# Designing a minibinder against an eL8/eL30/eS12/Gadd45 domain protein

A leucine on a helix, with a glycine beside it and another a turn away, is the most distinctive residue of this site. It belongs to a ribosomal protein eL8/eL30/eS12/Gadd45 domain-containing protein from a Gemmatimonadota bacterium, the target of a 65-residue helical minibinder. All structures and outcomes here come from computation, and none has been checked by experiment.

Target sequence: MQATAQAPQQQQRKARRRVRDDPRGGLGTRPAKSVTMSAAQWVKVRGLLGLGLRARSVVVGVEQVKAAVGKRSVRLTLVADDAAENSRTKVLPLLAARHVLVIGGVTAGDLGAAVGRETTTVVAVVDEALARGIRGALAPMSP

Starting binder: MSLLERLRRDPELFRYFLEFREFFRRFPDITDEDKEIVLSLFAKAYGDVSIEEIREAFEEFFREQ

Predicted starting complex, target first:
């Protein structure tokens, strides 16, 4: 028999009022502009990225994306969910500061394959028409 | 020179054209807006290529009238 101490129904006993050095808790940073793709949405987006690469409508990798953000040419980005933390910290704060849309739901391996690499942390779209197509592909599908 | 002649003489352009064909084959139900977006990528990559020229090349190259 194992009668473990069930938390009393008053979860209020674990109220963390002590930890509230601030009465409202953490007023967070601004909401990030982010969206997560489904697998179905990725299928079409992957194809669009491949075509965009040849049209020089995408840039690949942390260094190129940072440069494109500095030139204010980035319309949206895809960032791998499983990218190494040091790579993510090089790019995500910059994208957030510039209010650039970040699209997740893709691995570094899948994102890389779409743009002719083994892996990549980030791809930026620098063409408005391609960005519209990708945003359109992210719209909820309706039967 | 017609787009079709350019495609027969420029292997890099032909490979890109085939990527476009494959995309349309894989997504046959794309909207007209999406089709225009995809064709704009072709024009951006390789110069002044109109949608009509691309359509005509598809028809001619792949036995369509």
């Amino acid at each position: 028999m194992q009668a473990t101490a069930q938390a009393p129904q008053q979860q209020q006993r674990k109220a963390r009022r002590r930890v509230r050095d601030d009465p409202r808790g953490g007023l967070g940073t601004r909401p990030a502009k982010s969206v997560t793709m489904s697998a179905a949405q990725w299928v079409k987006v992957r194809g669009l990225l491949g075509l965009g690469l040849r049209a020089r409508s995408v840039v690949v990798g942390v260094e190129q994306v940072k440069a494109a953000v500095g030139k204010r040419s980035v319309r949206l980005t895809l960032v791998a969910d499983d990218a190494a933390e040091n790579s993510r910290t090089k790019v995500l704060p910059l994208l957030a500061a510039r209010h650039v849309l970040v699209i997740g739901g893709v691995t570094a391996g899948d994102l890389g394959a779409a743009v002719g690499r083994e892996t990549t942390t980030v791809v930026a779209v620098v063409d408005e028409a391609l960005a519209r197509g990708i945003r359109g592909a992210l719209a909820p599908m309706s039967p | 020179m017609s787009l079709l002649e350019r495609l027969r003489r420029d292997p890099e352009l032909f490979r890109y054209f085939l990527e476009f064909r494959e995309f349309f084959r894989r997504f046959p139900d794309i909207t007209d807006e999406d089709k225009e977006i995809v064709l704009s990528l072709f024009a951006k990559a390789y110069g002044d290529v109109s949608i009509e020229e691309i359509r005509e090349a598809f028809e001619e190259f792949f036995r369509e009238q």

That leucine is the target's L51. Each round tests changes to the binder against the working design, the best one so far. Both chains have a K44, so its owner is always specified.

## Round 1: D34R

What does D34R do in the binder's third helix? The variant is predicted to bind much more weakly. D34 forms a salt bridge with the target's K44, whereas with arginine the binder has no reliable modelled position. Placing a positive charge opposite a lysine probably turns attraction into repulsion.

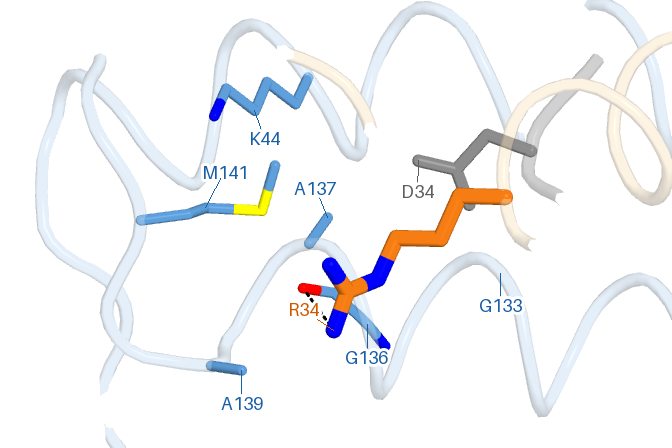
D34R beside the target's K44, with the old side chain in gray, the new one in orange and target residues in blue. The close-ups each come from a single predicted structure, whose polar contacts are dashed; the discussion ignores those that don't recur across predictions.

## Round 2: I37F+L41F

How does the third helix respond to I37F+L41F? Predicted affinity is far lower. I37 originally rests on the target's A129 and R132, and L41 on its L51, A55 and L130. The variant cannot be placed with confidence. Two rigid rings may be too bulky here, though either could be responsible.

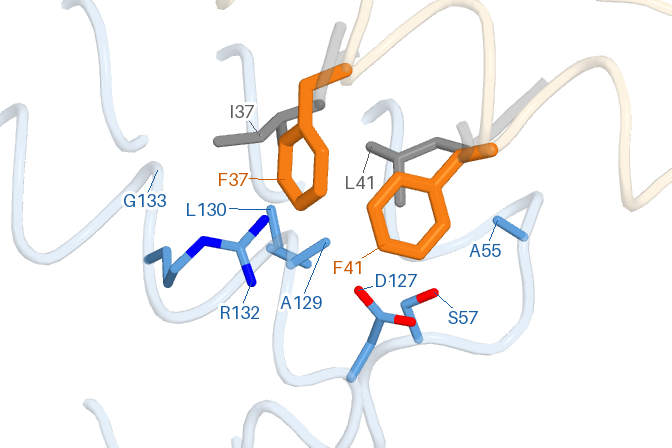
I37F+L41F overlaid on the earlier design's pose, near the target's A55, A129, L130 and R132.

## Round 3: K44L

What follows from K44L in the binder's third helix? It is predicted to bind far worse. The lysine hydrogen-bonds to the target's S57 and pairs with its D127. Leucine can do neither, which plausibly explains why no convincing complex emerges.

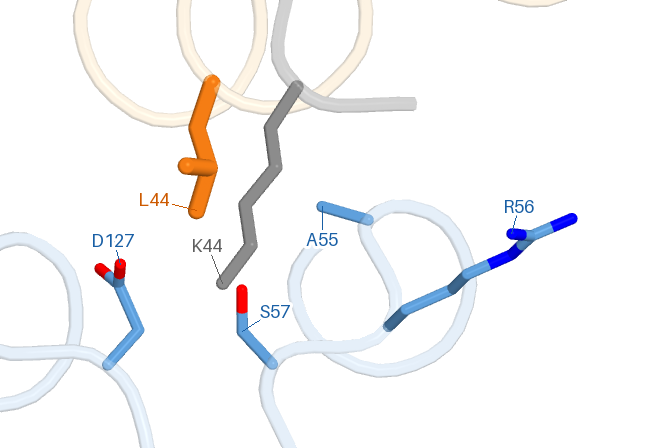
The binder's K44L near the target's S57 and D127.

## Round 4: E12R

What is the effect of E12R in the second helix? Predicted affinity is about the same, and the working design keeps E12. The glutamate forms a salt bridge with the target's R54, while arginine makes no lasting contact. This bridge seems to contribute little, perhaps because a long surface side chain can turn toward water instead.

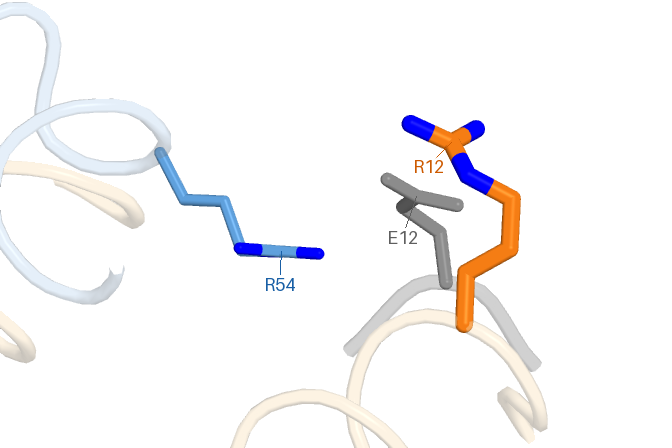
E12R and the target's R54.

## Round 5: V38L

How does V38L fare in the third helix? The binder is predicted to bind much more weakly. V38 only grazes the target's L48 and L51, yet leucine leaves the binding arrangement uncertain. The longer side chain may crowd the interface or disturb the binder's own packing.

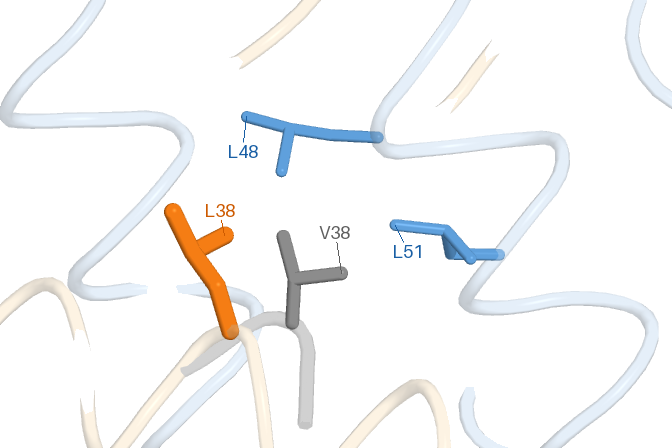
V38L near the target's L48 and L51.

## Round 6: D34E

What happens with D34E? The variant is predicted to bind more tightly and becomes the working design. Both acids form a salt bridge with the target's K44. Glutamate keeps the charge that arginine reversed, and its extra carbon may ease the reach to the lysine. It also generally suits a helix better than aspartate.

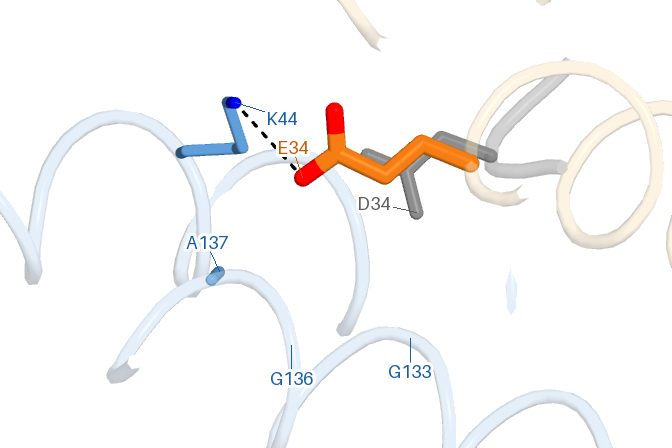
D34E and the target's K44.

## Round 7: A45V

Does A45V in the third helix alter the prediction? Predicted affinity hardly moves, so A45 stays. In the working design the alanine lies against the target's A55, and valine reaches R54 as well. There appears to be room for a slightly larger group, but no clear reward for filling it.

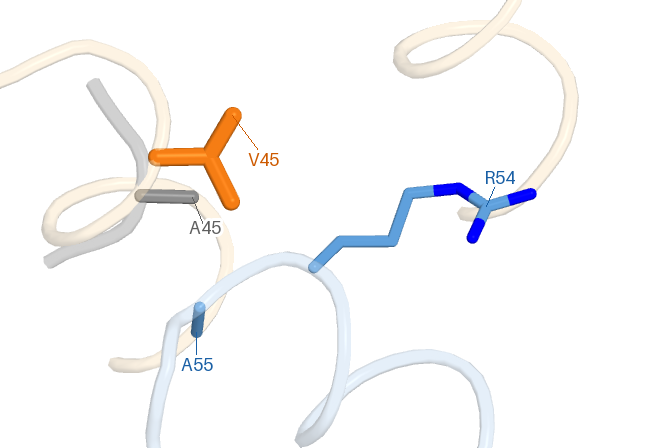
A45V beside the target's R54 and A55.

## Round 8: Y16E+V38T

What comes of Y16E+V38T, in the second and third helices? The pair is predicted to bind far worse. In the working design, Y16 leans on the target's R54 and hydrogen-bonds to the backbone of its A55, while V38 brushes its L48 and L51. The variant finds no dependable placement. Losing the ring could be costly, as could a hydroxyl near two leucines, and this round cannot separate them.

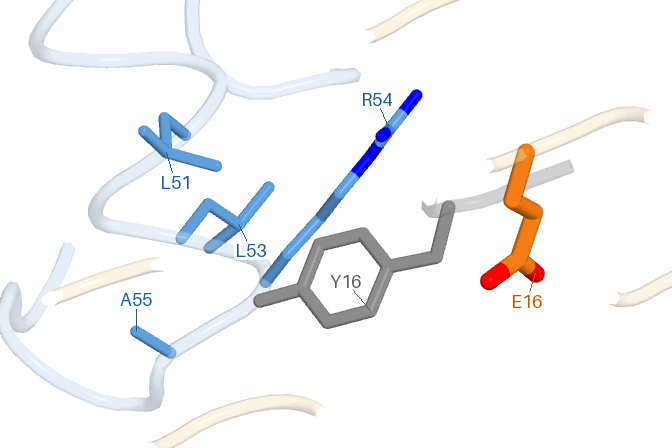
Y16E near the target's L51, R54 and A55.

## Round 9: L41N

What does L41N do? Predicted affinity is much lower. L41 nestles against the target's A55 and L130, and with asparagine the complex is no longer modelled confidently. The two side chains are similar in size, so the likely problem is a polar amide on a hydrophobic patch.

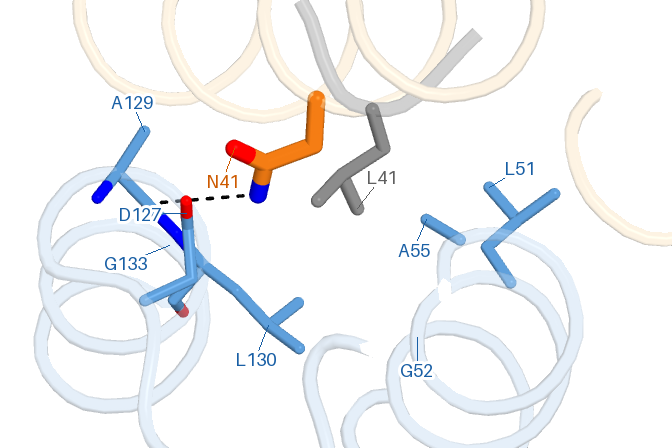
L41N among the target's L51, G52, A55 and L130.

## Round 10: I30L

How does I30L, in the loop between the second and third helices, compare? It is predicted to bind better and is carried forward. Either residue only skims the target's K44, but the binder's L41 now also meets the target's G52. The loop may let the third helix settle differently, although the contacts at position 30 do not explain the gain.

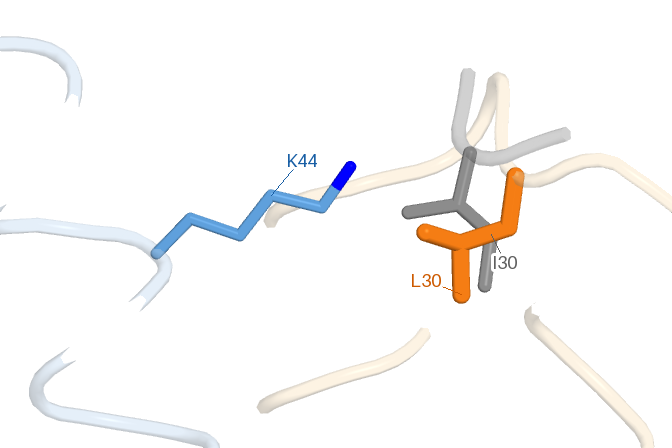
I30L and the target's K44.

## Round 11: F23Y+Y46V

What is the result of F23Y+Y46V, in the second and third helices? Predicted affinity is higher, and both changes enter the working design. F23 lies across the target's K44, G47, L48 and L51. Tyrosine keeps the packing on G47, L48 and L51 and hydrogen-bonds to the backbone of the target's K44.

Position 46 has no persistent target contact before or after, and the binder's L41 loses its touch on the target's G52. The new hydrogen bond is an appealing explanation, but Y46V could also help through the binder's fold.

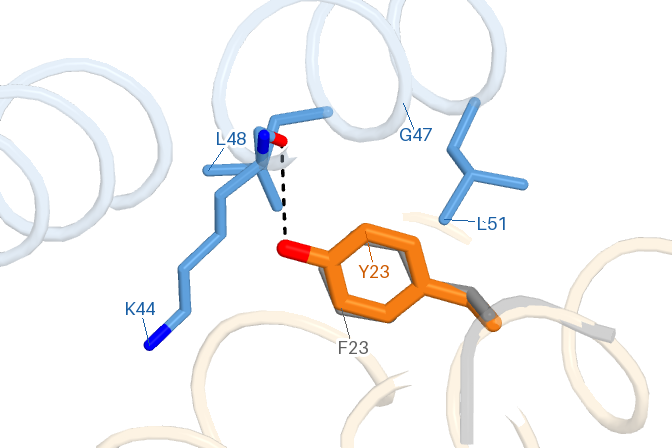
F23Y against the target's K44, G47, L48 and L51.

## Round 12: E12Q+F27Y

What about E12Q+F27Y, in the second helix and the loop after it? This variant is predicted to bind more weakly and is set aside. E12 now has a backbone hydrogen bond with the target's R54, which glutamine scarcely reaches. F27 covers the target's V43 and K44. Tyrosine gives up V43 and hydrogen-bonds to the backbone of the target's K44, while the binder's Y23 loses its bond there.

The two tyrosines may be competing. Since E12R was tolerated, F27Y is the likelier cause, but it is not tested alone.

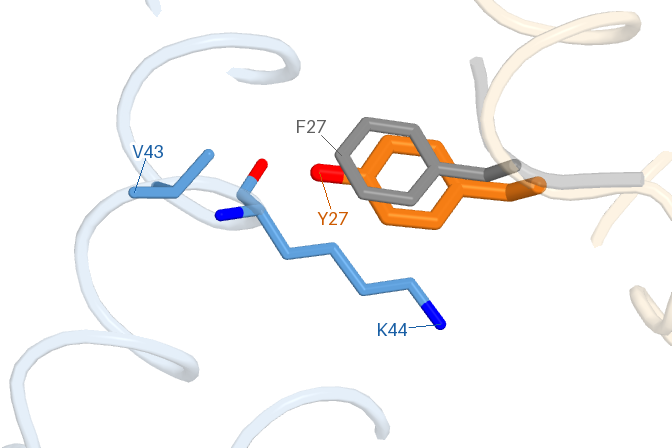
F27Y beside the target's V43 and K44.

## Round 13: F14M+F20I

How does the second helix take F14M+F20I? Predicted affinity is essentially unchanged, and neither change is kept. Position 14 stays clear of the target, and isoleucine at 20 rests on the target's L51 just as phenylalanine does. The binder's L41 picks up the target's G52 and A55 without evident benefit.

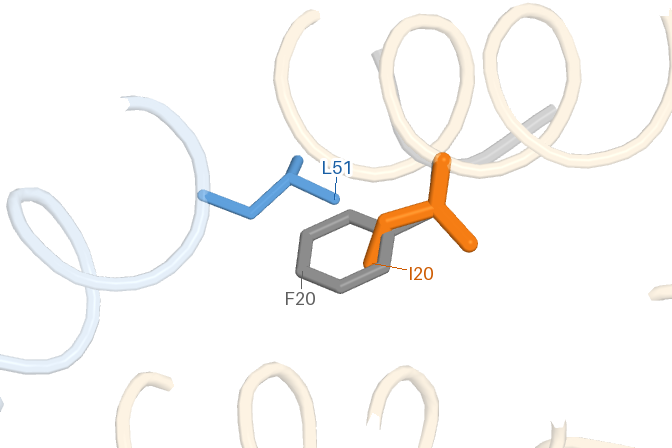
F20I against the target's L51.

## Round 14: L13A+F62L

What do L13A+F62L do in the second and fourth helices? The design is predicted to bind much worse. L13 makes only glancing contact with the target's R54, which alanine loses, and position 62 has no stable target contact in either form. The binder's L41 even gains the target's A55. These contacts do not account for so large a drop. Shrinking two hydrophobic residues may instead weaken the binder's core.

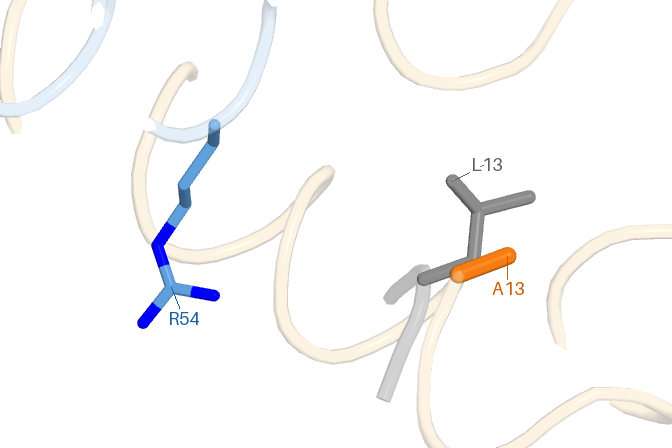
L13A near the target's R54.

## Round 15: F20I

What does F20I do by itself? It is predicted to bind about as well as the working design, which retains F20. Isoleucine again sits on the target's L51, and the binder's L41 again gains the target's G52 and A55. Position 20 seems to be served by a hydrophobic side chain with or without a ring.

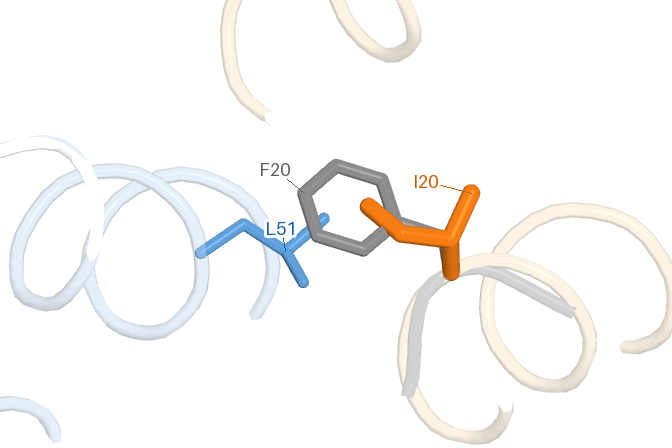
F20I on its own, next to the target's L51.

## Round 16: K44Y

How does K44Y in the binder fare? Predicted affinity is far lower. Tyrosine preserves the lysine's packing on the target's A55 but loses the salt bridge to its D127, and the binder's L41 slips off the target's L51. Together with K44L, this suggests that packing cannot substitute for the positive charge.

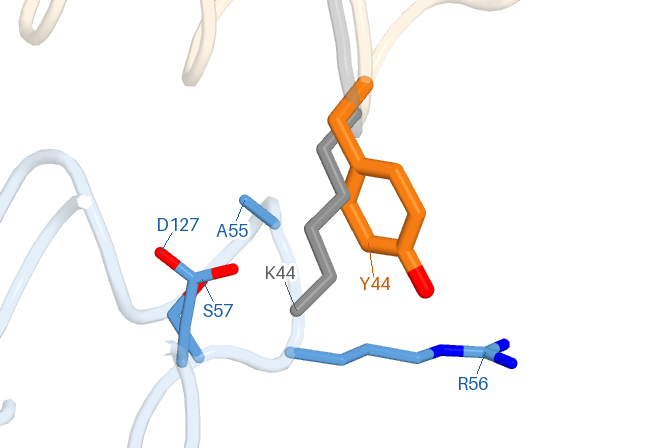
The binder's K44Y near the target's A55 and D127.

## Round 17: F27N+K44P

What follows from F27N+K44P in the binder? It is predicted to bind much more weakly. Asparagine gives up F27's packing on the target's V43 and K44, barely reaching the latter. Proline loses the target's A55 and D127 and probably distorts the third helix, where L41 leaves the target's L51 and A45 leaves its R54 and A55.

The binder's E19 and D29 form new salt bridges with the target's R54 and K44 respectively, and L41 meets the target's A129, but these do not compensate. Either change could contribute to the loss.

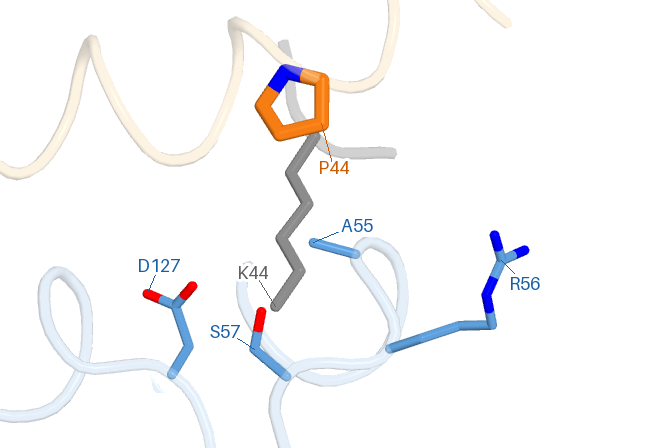
The binder's K44P near the target's A55, S57 and D127.

## Round 18: Y16W

What is the effect of Y16W? The variant is predicted to bind far worse. In the working design, Y16 lies against the target's L51 and R54 and hydrogen-bonds to the L51 backbone. Tryptophan keeps the packing but loses that bond, and a new contact between the binder's V38 and the target's L51 does not make up for it. Tyrosine's size and hydroxyl, both altered in Y16E too, appear to suit this spot.

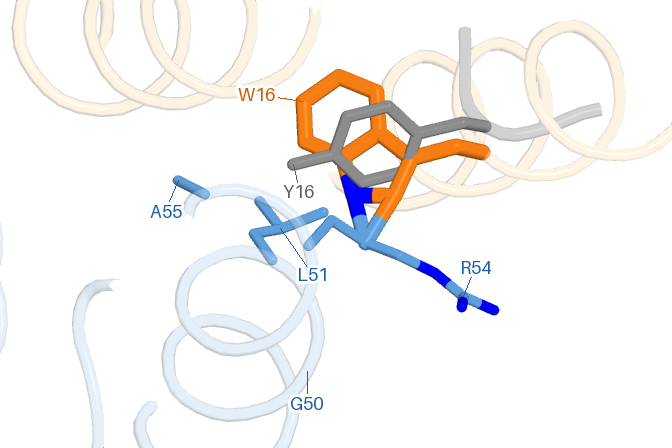
Y16W beside the target's L51 and R54.

## The resulting design

The best design is the one from round 11, carrying F23Y+I30L+D34E+Y46V. It is predicted to bind much more tightly than the starting binder, with a confidently modelled interface.

Final binder: MSLLERLRRDPELFRYFLEFREYFRRFPDLTDEEKEIVLSLFAKAVGDVSIEEIREAFEEFFREQ

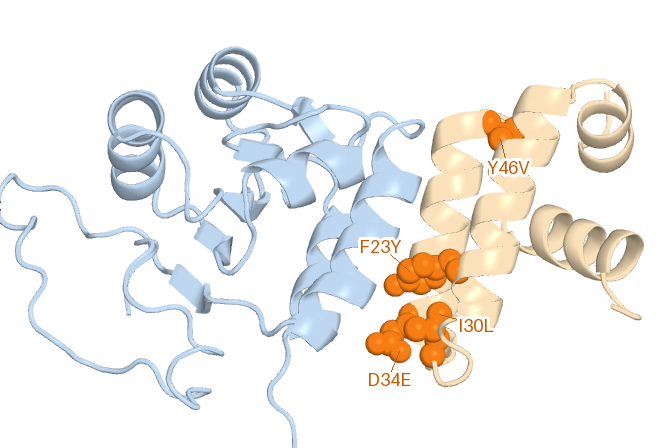
The final complex, with the target in pale blue, the binder in pale orange and the side chains that differ from the start as orange spheres.

## What this target wants from a binder

The predictions favor a hydrophobic cover over the target's L51, made by the binder's Y16, F20, Y23 and L41. Position 16 does best as tyrosine, bonded to the target's backbone, while position 20 accepts phenylalanine or isoleucine. Tyrosine at 23 adds another backbone bond, though its benefit is seen only alongside Y46V. Leucine at 41 also reaches the target's L130. Further packing comes from the binder's F27 on the target's V43 and K44, I37 on its R132 and G133, and alanine or valine at 45 on its R54 and A55. Leucine is preferred to isoleucine at loop position 30.

Around this patch, the models favor matched charges: glutamate at 34 facing the target's K44, and the binder's K44 facing the target's D127. The binder's E33 pairs with the target's R132 but is never varied, and the charge at 12 seems dispensable.

The predictions argue against arginine at 34, an uncharged residue at 44, asparagine at 41, leucine at 38 and tryptophan at 16. Paired changes also caution against rings at 37 and 41, a second tyrosine at 27, and smaller residues at 13 and 62. Added contacts do not reliably raise predicted affinity, especially when they come at the cost of an existing salt bridge or backbone hydrogen bond.